Tuning an antibody Fv against archaeal SRP19

The target is the signal recognition particle 19 kDa protein (SRP19) from a Candidatus Bathyarchaeota archaeon. The site combines an arginine-rich stretch, a loop carrying aromatic residues, and parts of a nearby strand and helix. All structures and binding effects described here are computed, and none has been measured.

Target sequence: MKLKNRVIVWLVYLDSKRSRRSGRRLPRDIAVDNPKLEELIEAAKKLNLNPEAYPNKAYPRSWWDETGYIIVDKKWPKQELLKKLAEEIAKIRIDKSKMISR

Starting Fv: VH: EVKLHQSGAELVNPGASVKISCKAPGYTFTDNFTEWVKQRPGHGLEWIGEIDRNVDFTNYNEKFKDKATFTADTSSNTAYMQLSSLTSDDSAVYYCAKNDLIYWGQGTTVTVSS VL: DIELTQSPSSMYASLGERVTITCKASQDIKKRVNWFQQKPGKSPKTLIYHATRLLDGVPSRFSGSGSGQDYSLIISSLEFEDMGIYYCLQDHGDYVTFGGGTKLELK

Structure prediction before any mutation:
């Protein structure tokens, strides 16, 4: 079954601590250190991607770890979509850091 | 069980290109990988790389990044590997595989004429 | 690259014998090991995945064990159809690498 105009984004795609074989789909310097599914959901909402979250799913190559995935609108080419999600998580982390220091 | 069918044997001239096909089961949410392996007599097995069709991601073994190009056609559920600038060193059996190299195709023999 | 050293490179064994083939990785590969058999002129046939999991349809005389850097394939009682070349592979890192193979022949 094919997703019409939707893309599965596994949390592990964005994880800088993972090898390419274990799920990483971005260069390490663009990827996110220890990403959380909640951060990915928030990033997707801020980018208006209409996320649907699936938190109790394990990426096939890491079946022991239920990191989850989201399904989002394909607003950009797939690799650009991943980059924008990772960048938005970084922005969210910075914004939360500023709020705490206040 | 996954059944992989590869295109037939190829006899090609040096300097030419060849495109090997691998037909896999239909796309699913979680299983989009096709992997490629080279086997030469007496040289063992070498992983060429993989394509993840879900996010259009390719991961090439550095040895093969200028030799192999992966593509996929989702409408026909077929993955392709093109080998370019063929030399005698490219004469080998090439396998596609799926599910982290659990399921293997039947192999495609490429022979580069001397 | 993660190197896999298979031992022995070849061996002779009798029918009914217990056979053990080893695969040593150059680093911890977190049980990301497959074992497969290849007969002459045939494609690889996976036996064991994730170090210990027997693929459906593979005879129960095959088993896998190990962790960290050290892994084994075991044939509890050798059958005639078990002749061939056995390989390990690892997929822990960015690349997949293979052991050098173990040729198993009847005594």
């Amino acid at each position: 079954m094919k997703l019409k105009n939707r893309v599965i984004v596994w949390l592990v795609y964005l994880d800088s601590k993972r090898s390419r074989r274990s799920g990483r789909r971005l260069p390490r310097d663009i990827a996110v250190d220890n990403p959380k599914l909640e951060e990915l959901i928030e990033a997707a909402k801020k980018l208006n991607l209409n996320p649907e979250a699936y938190p109790n799913k394990a990426y096939p190559r890491s079946w022991w770890d239920e990191t989850g995935y989201i399904i989002v609108d394909k607003k950009w080419p797939k690799q650009e979509l991943l980059k924008k999600l990772a960048e938005e998580i970084a922005k969210i982390r910075i914004d939360k850091s500023k709020m705490i220091s206040r | 069980e996954v059944k992989l069918h590869q295109s037939g044997a190829e006899l090609v001239n040096p300097g030419a290109s060849v495109k090997i096909s691998c037909k896999a089961p239909g796309y699913t949410f979680t299983d989009n990988f096709t992997e490629w392996v080279k086997q030469r007599p007496g040289h063992g097995l070498e992983w060429i790389g993989e394509i993840d069709r879900n996010v259009d991601f390719t991961n090439y073994n550095e040895k093969f990044k200028d030799k192999a190009t992966f593509t996929a056609d989702t409408s026909s559920n077929t993955a392709y590997m093109q080998l370019s600038s063929l030399t005698s060193d490219d004469s080998a059996v090439y396998y596609c595989a799926k599910n982290d190299l659990i399921y293997w195709g039947q192999g495609t023999t490429v022979t580069v004429s001397s | 690259d993660i190197e896999l050293t298979q031992s022995p490179s070849s061996m002779y064994a009798s029918l009914g014998e217990r056979v053990t083939i080893t695969c040593k990785a150059s680093q911890d590969i977190k049980k990301r090991v497959n074992w497969f058999q290849q007969k002459p002129g045939k494609s690889p046939k996976t036996l064991i995945y994730h170090a210990t999991r027997l693929l459906d349809g593979v005879p129960s005389r095959f088993s896998g064990s190990g962790s960290g850097q050290d892994y084994s394939l075991i044939i509890s009682s050798l059958e005639f159809e078990d002749m061939g070349i056995y390989y390990c592979l690892q997929d822990h890192g960015d690349y997949v690498t293979f052991g050098g193979g173990t040729k198993l022949e009847l005594k």

Numbering runs sequentially along each chain, without an antibody scheme. Binder residues are marked VH or VL, and unmarked residues belong to the target. Each variant is made from the baseline, the best design so far, and compared with it.

VH Asn54→Ala, in CDR-H2, removes an amide that hydrogen bonds to Tyr13 and the backbone of Ile8. With the starting design as reference, predicted affinity is maintained. Alanine loses those bonds but keeps the one from its own backbone to Lys78, so the amide seems to add little net benefit. The substitution is not kept.

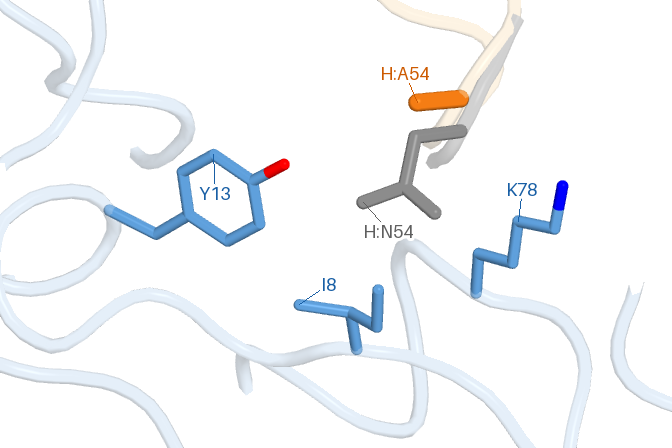
VH Asn54→Ala, with the old side chain in gray, the new one in orange, and target Ile8, Tyr13 and Lys78 in blue. Throughout, dashed lines are the polar contacts of just the one model drawn; the text goes by what most predictions agree on, which may be fewer bonds.

VH Glu50→Pro replaces a CDR-H2 acid that forms salt bridges with Arg21 and Arg61. In this binder, the substitution reduces predicted binding and is dropped. The variant has no reliably modelled placement on the target. Lost charge pairing is a plausible cause, though proline could also strain the backbone.

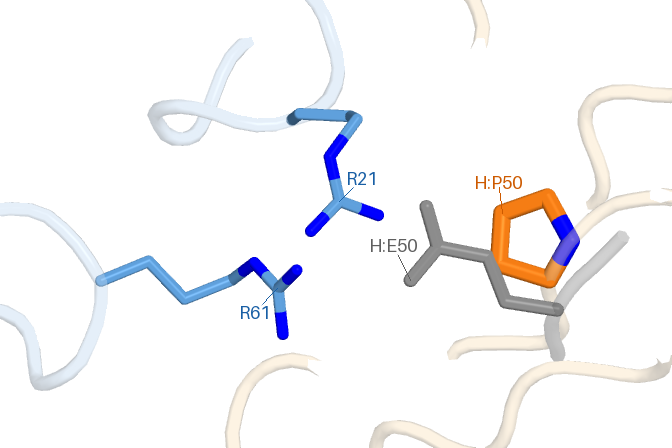
VH Glu50→Pro beside target Arg21 and Arg61.

VH Leu101→Phe changes a CDR-H3 residue with no consistent target contact. Here's the takeaway: modelled binding improves, and this becomes the baseline. The ring only grazes Arg21, while the VL Gly93 backbone gains a hydrogen bond to Ser19 and VH Phe33 loses contact with Arg25. The benefit may be indirect, through how the loops settle around a larger side chain.

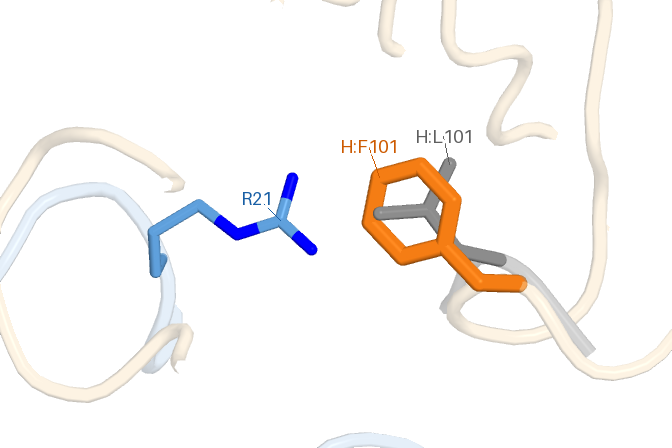
VH Leu101→Phe near target Arg21.

VH Asp56→Glu lengthens a CDR-H2 acid that just brushes Lys78 and Gln79. The prediction is that this is likely a setback, so aspartate stays. Glutamate rests against Lys78 without forming a salt bridge, and the contacts don't explain the decline.

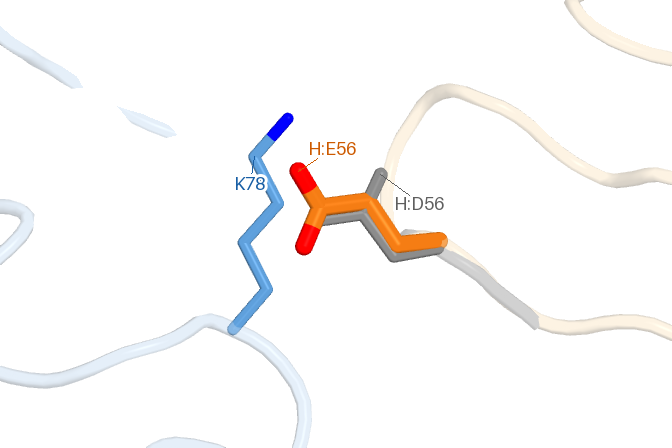
VH Asp56→Glu next to target Lys78.

VL Asp91→Gly, in CDR-L3, removes a side chain that lies against Arg21 and pairs with its charge. Against the baseline, the variant ties on predicted affinity and is not adopted. Glycine hardly reaches Arg21, and VH Glu50 stops packing there. Arg61 also loses its salt bridge to VH Asp100 and its backbone hydrogen bond to VL Arg32. What offsets these losses is unclear.

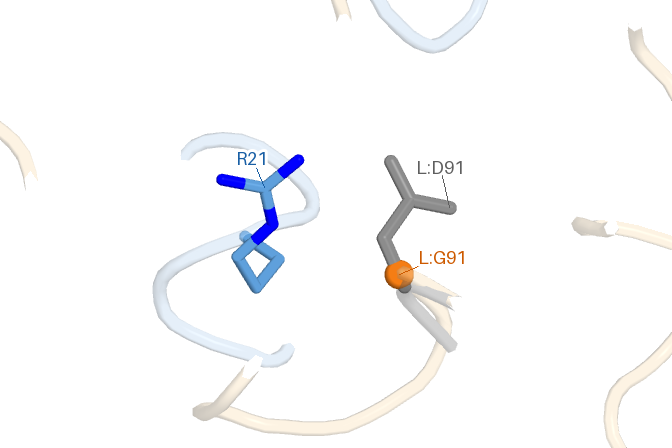
VL Asp91→Gly with target Arg21.

VH Arg53→Gln takes a positive charge out of CDR-H2, where the arginine makes only glancing contact with Lys78. When you put it into the binder, computed affinity holds, and the baseline is unchanged. Glutamine is just as peripheral, suggesting that neither side chain contributes much.

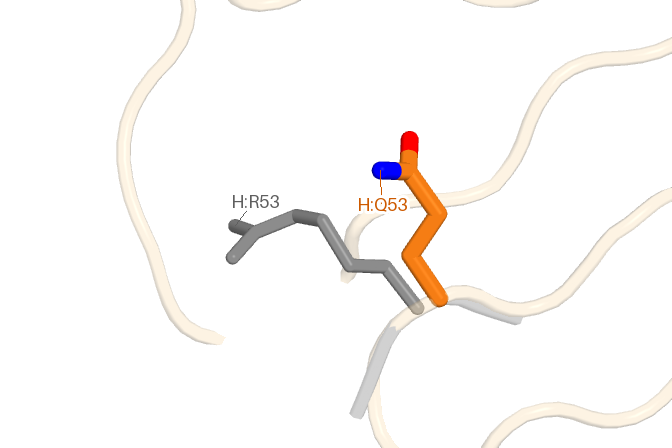
VH Arg53→Gln, with no target residue close enough to draw.

VL Asp91→Leu exchanges the acid paired with Arg21 for a branched hydrocarbon. Predicted affinity decreases relative to the baseline, and leucine is discarded. It scarcely meets Arg21. Although VL Arg32 gains contact with Trp64, VL Asp94 loses its packing and salt bridge with Arg20, and the bond from VL Gly93 to Ser19 disappears. Since glycine is tolerated, nonpolar bulk disturbing the loop is a likelier cause than lost charge alone.

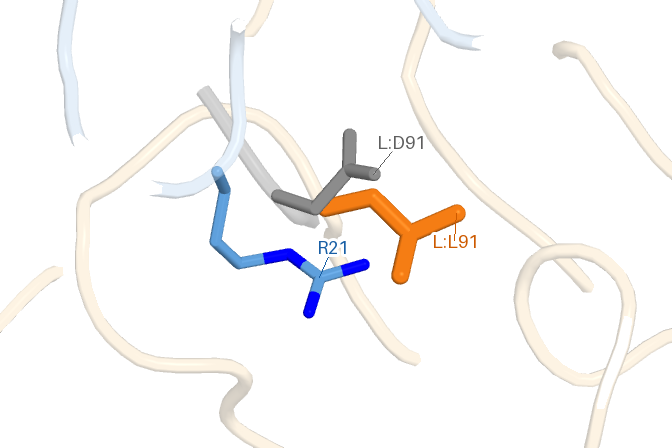
VL Asp91→Leu beside target Arg21.

VH Glu50→Gln neutralizes the acid that lies against Arg21 and bridges it and Arg61, while nearly preserving its shape. In this binder, that sharply reduces predicted binding, so glutamate stays. No dependable bound arrangement emerges. Glutamine has none of proline's backbone restrictions, which points to the negative charge as the feature that matters.

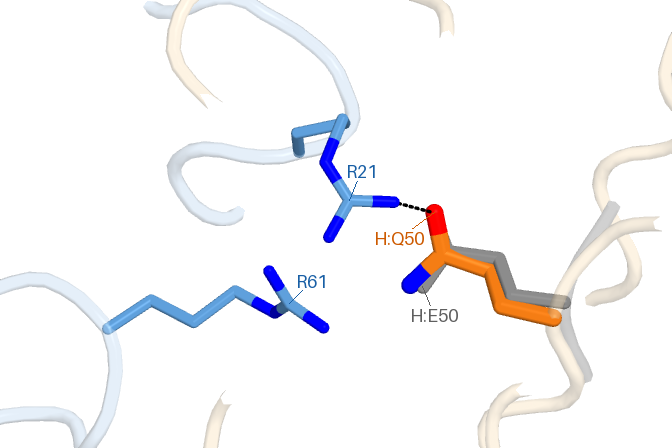
VH Glu50→Gln with target Arg21 and Arg61.

VL Asp94→Glu extends a CDR-L3 acid that forms salt bridges with Arg20 and Arg24, and also packs against Arg20 and hydrogen bonds to its backbone. The takeaway is that modelled binding deteriorates, and the substitution is dropped. Glutamate keeps the polar contacts, adds a salt bridge to Arg28 and shifts its packing to Ser19. VH Trp47 now meets Arg21, but VL Gly93 loses its bond to Ser19. The longer reach may cost more in loop fit than the added charge pairing returns.

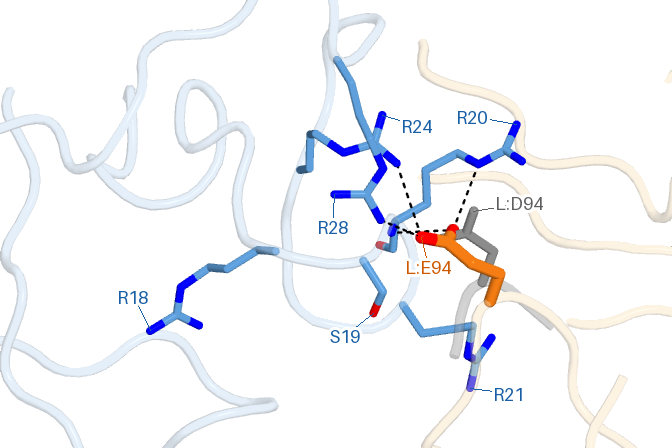
VL Asp94→Glu among target Ser19, Arg20, Arg24 and Arg28.

VH Phe33→Val shrinks a CDR-H1 side chain that sits against Tyr59, Pro60 and Arg61. By prediction this is likely an improvement, and it is carried forward. Valine retains only the Arg61 contact, while VH Asp52 gains a hydrogen bond to Tyr13. Perhaps the smaller residue lets neighboring CDR-H2 seat better.

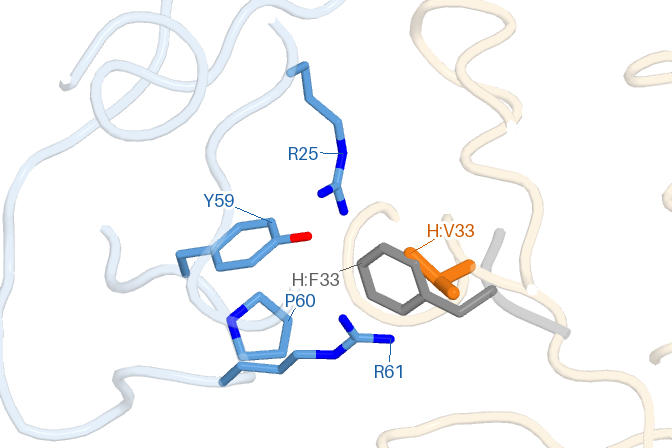
VH Phe33→Val near target Arg25, Tyr59, Pro60 and Arg61.

VL Val96→Ile adds a carbon to a CDR-L3 residue resting against Arg21. Against the baseline, the variant loses on computed affinity and is set aside. Isoleucine still touches Arg21, but hydrogen bonds disappear between VH Asp52 and Tyr13 and between the backbones of VL Gly93 and Arg21. Space around this arginine appears tight.

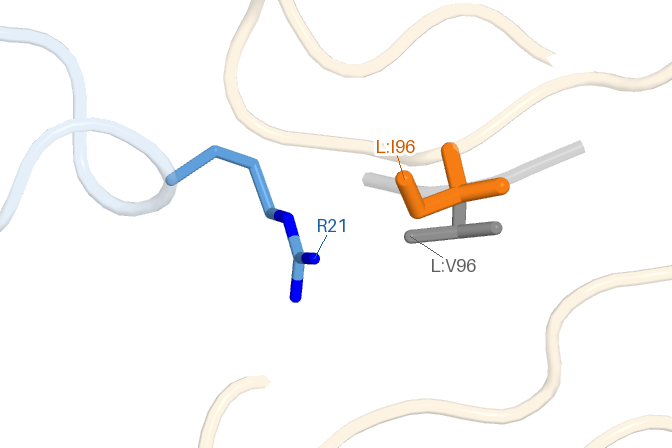
VL Val96→Ile next to target Arg21.

VH Asp52→Ile replaces a CDR-H2 acid nestled against Tyr13 and Arg25, with a hydrogen bond to the former and a salt bridge to the latter. When you put isoleucine here, predicted affinity falls steeply, so aspartate stays. The complex cannot be modelled with confidence, plausibly because a hydrocarbon satisfies neither polar partner.

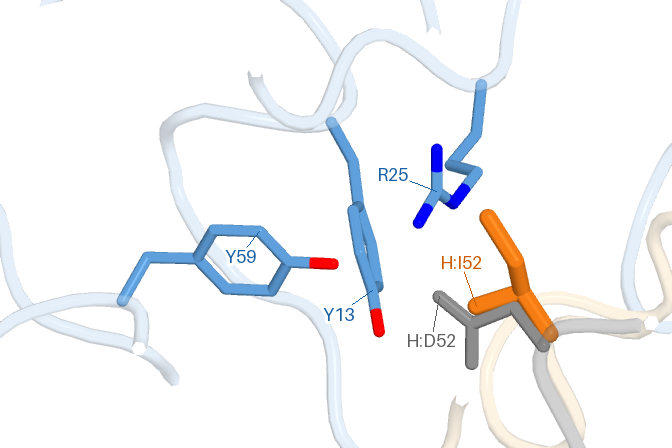
VH Asp52→Ile laid onto the earlier design's pose, with target Tyr13, Arg25 and Tyr59.

VH Phe29→Leu removes a CDR-H1 ring that contacts Leu3, Ile8 and Tyr69. Expected affinity is maintained relative to the baseline, which stays as it is. Leucine lies against Met1 and Ile8, so this patch seems to accept either hydrophobic shape.

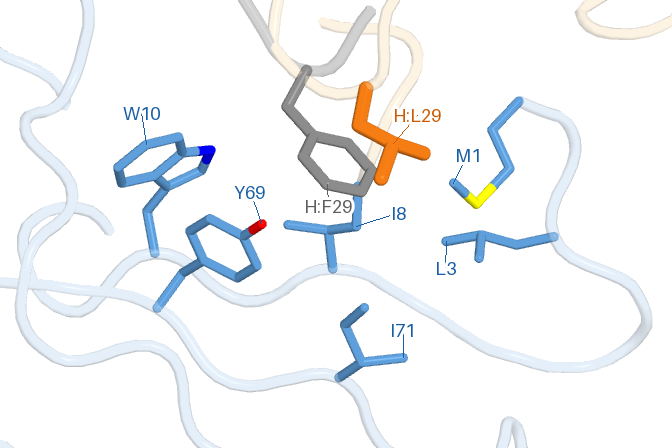
VH Phe29→Leu among target Met1, Leu3, Ile8 and Tyr69.

VL Asp91→Gly again removes the acid packed and paired with Arg21, now in a baseline containing VH Val33. In this binder, it boosts predicted binding and is kept. The glycine backbone hydrogen bonds to Arg21, and VH Asp31 gains contact with Pro60. VH Glu50 again stops packing against Arg21, but the earlier losses at Arg61 do not recur. Only VH Phe33→Val separates the two backgrounds, so it probably allows a fit in which extra room pays off.

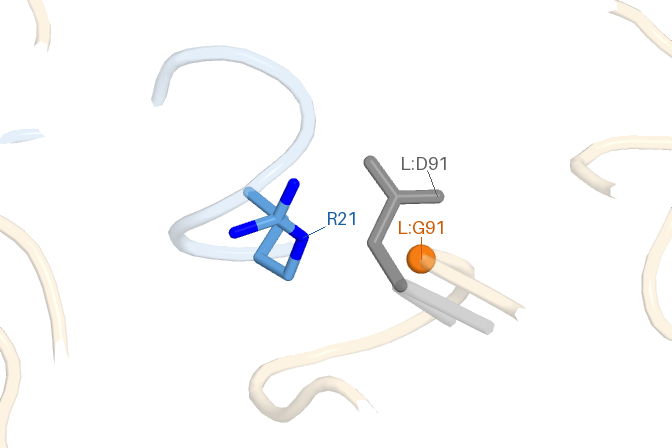
VL Asp91→Gly beside target Arg21.

VL Arg53→Phe, in CDR-L2, replaces an arginine lying against Trp63. Here's the takeaway: computed binding holds steady, and arginine is retained. Phenylalanine meets the same tryptophan, suggesting that either flat group supplies adequate contact.

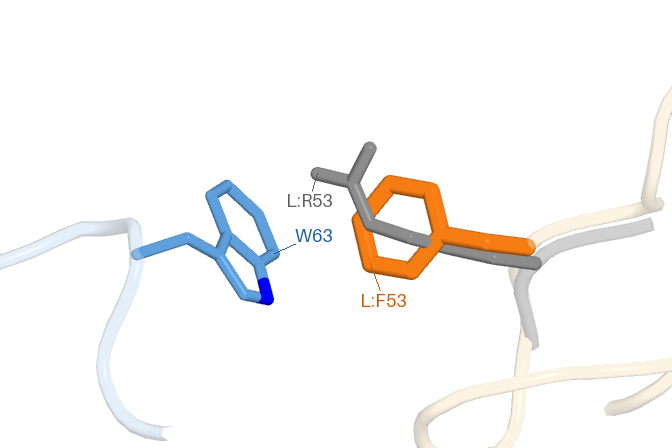
VL Arg53→Phe with target Trp63.

VH Phe57→Asp puts an acid in place of a CDR-H2 ring that rests against Arg20 and Arg25. This is likely a setback for predicted binding, and it is not kept. Aspartate forms a salt bridge with Arg20 and still touches Arg25, and the VH Thr58 backbone also bonds to Arg20. However, Arg20 loses its hydrogen bond to VH Asn59 and its salt bridge to VL Asp94, while Arg61 loses its bridge to VH Asp100. The new acid may compete for an arginine that the ring was helping to position.

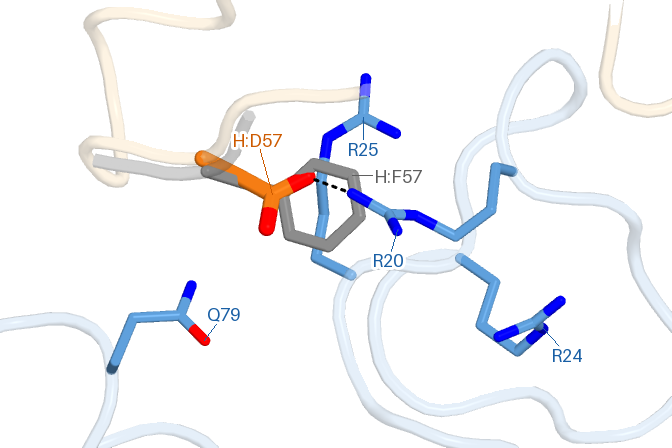
VH Phe57→Asp near target Arg20, Arg24, Arg25 and Gln79.

VL His92→Gly removes a CDR-L3 side chain with no persistent target contact in the baseline. The variant wins on predicted affinity and is adopted. Glycine only skims Ser19, VH Glu50 regains its packing against Arg21, and VL Gly91 loses its backbone bond there. Less bulk or greater backbone freedom may help the loop fit, though the contacts don't settle it.

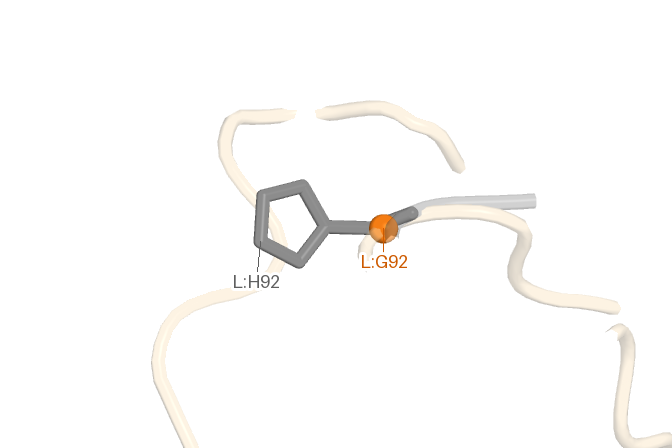
VL His92→Gly, with no target residue near enough to show.

The best design carries VH Phe33→Val/Leu101→Phe and VL Asp91→Gly/His92→Gly. It is predicted to bind far better than the start, and its interface is modelled with confidence.

Final Fv: VH: EVKLHQSGAELVNPGASVKISCKAPGYTFTDNVTEWVKQRPGHGLEWIGEIDRNVDFTNYNEKFKDKATFTADTSSNTAYMQLSSLTSDDSAVYYCAKNDFIYWGQGTTVTVSS VL: DIELTQSPSSMYASLGERVTITCKASQDIKKRVNWFQQKPGKSPKTLIYHATRLLDGVPSRFSGSGSGQDYSLIISSLEFEDMGIYYCLQGGGDYVTFGGGTKLELK

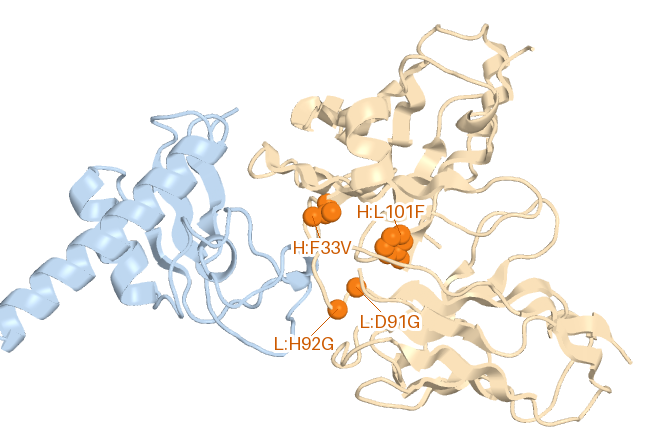
The whole final complex, with the target pale blue, the binder pale orange, and side chains that differ from the start as orange spheres.

For this target, the predictions favor precisely placed acids facing the arginines. The strongest evidence is for VH Glu50, paired with Arg21 and Arg61, and VH Asp52, paired with Arg25. VH Glu35 and VH Asp100 also bridge Arg21 and Arg61, though neither is tested by substitution. Around Arg20, aspartate is favored over glutamate at VL 94, and an aromatic ring over an acid at VH 57.

Around those anchors, the predictions mostly favor compact residues: valine at VH 33 and VL 96 and, with VH Val33 present, glycine at VL 91 and VL 92. VH 101, just off the contact surface, prefers the larger phenylalanine. VH 29, VH 53, VH 54 and VL 53 tolerate the alternatives tried. The changes to avoid are neutralizing VH Glu50 or VH Asp52, crowding Arg21 from CDR-L3, and adding or lengthening acids at VH 56, VH 57 or VL 94 simply because the target is basic.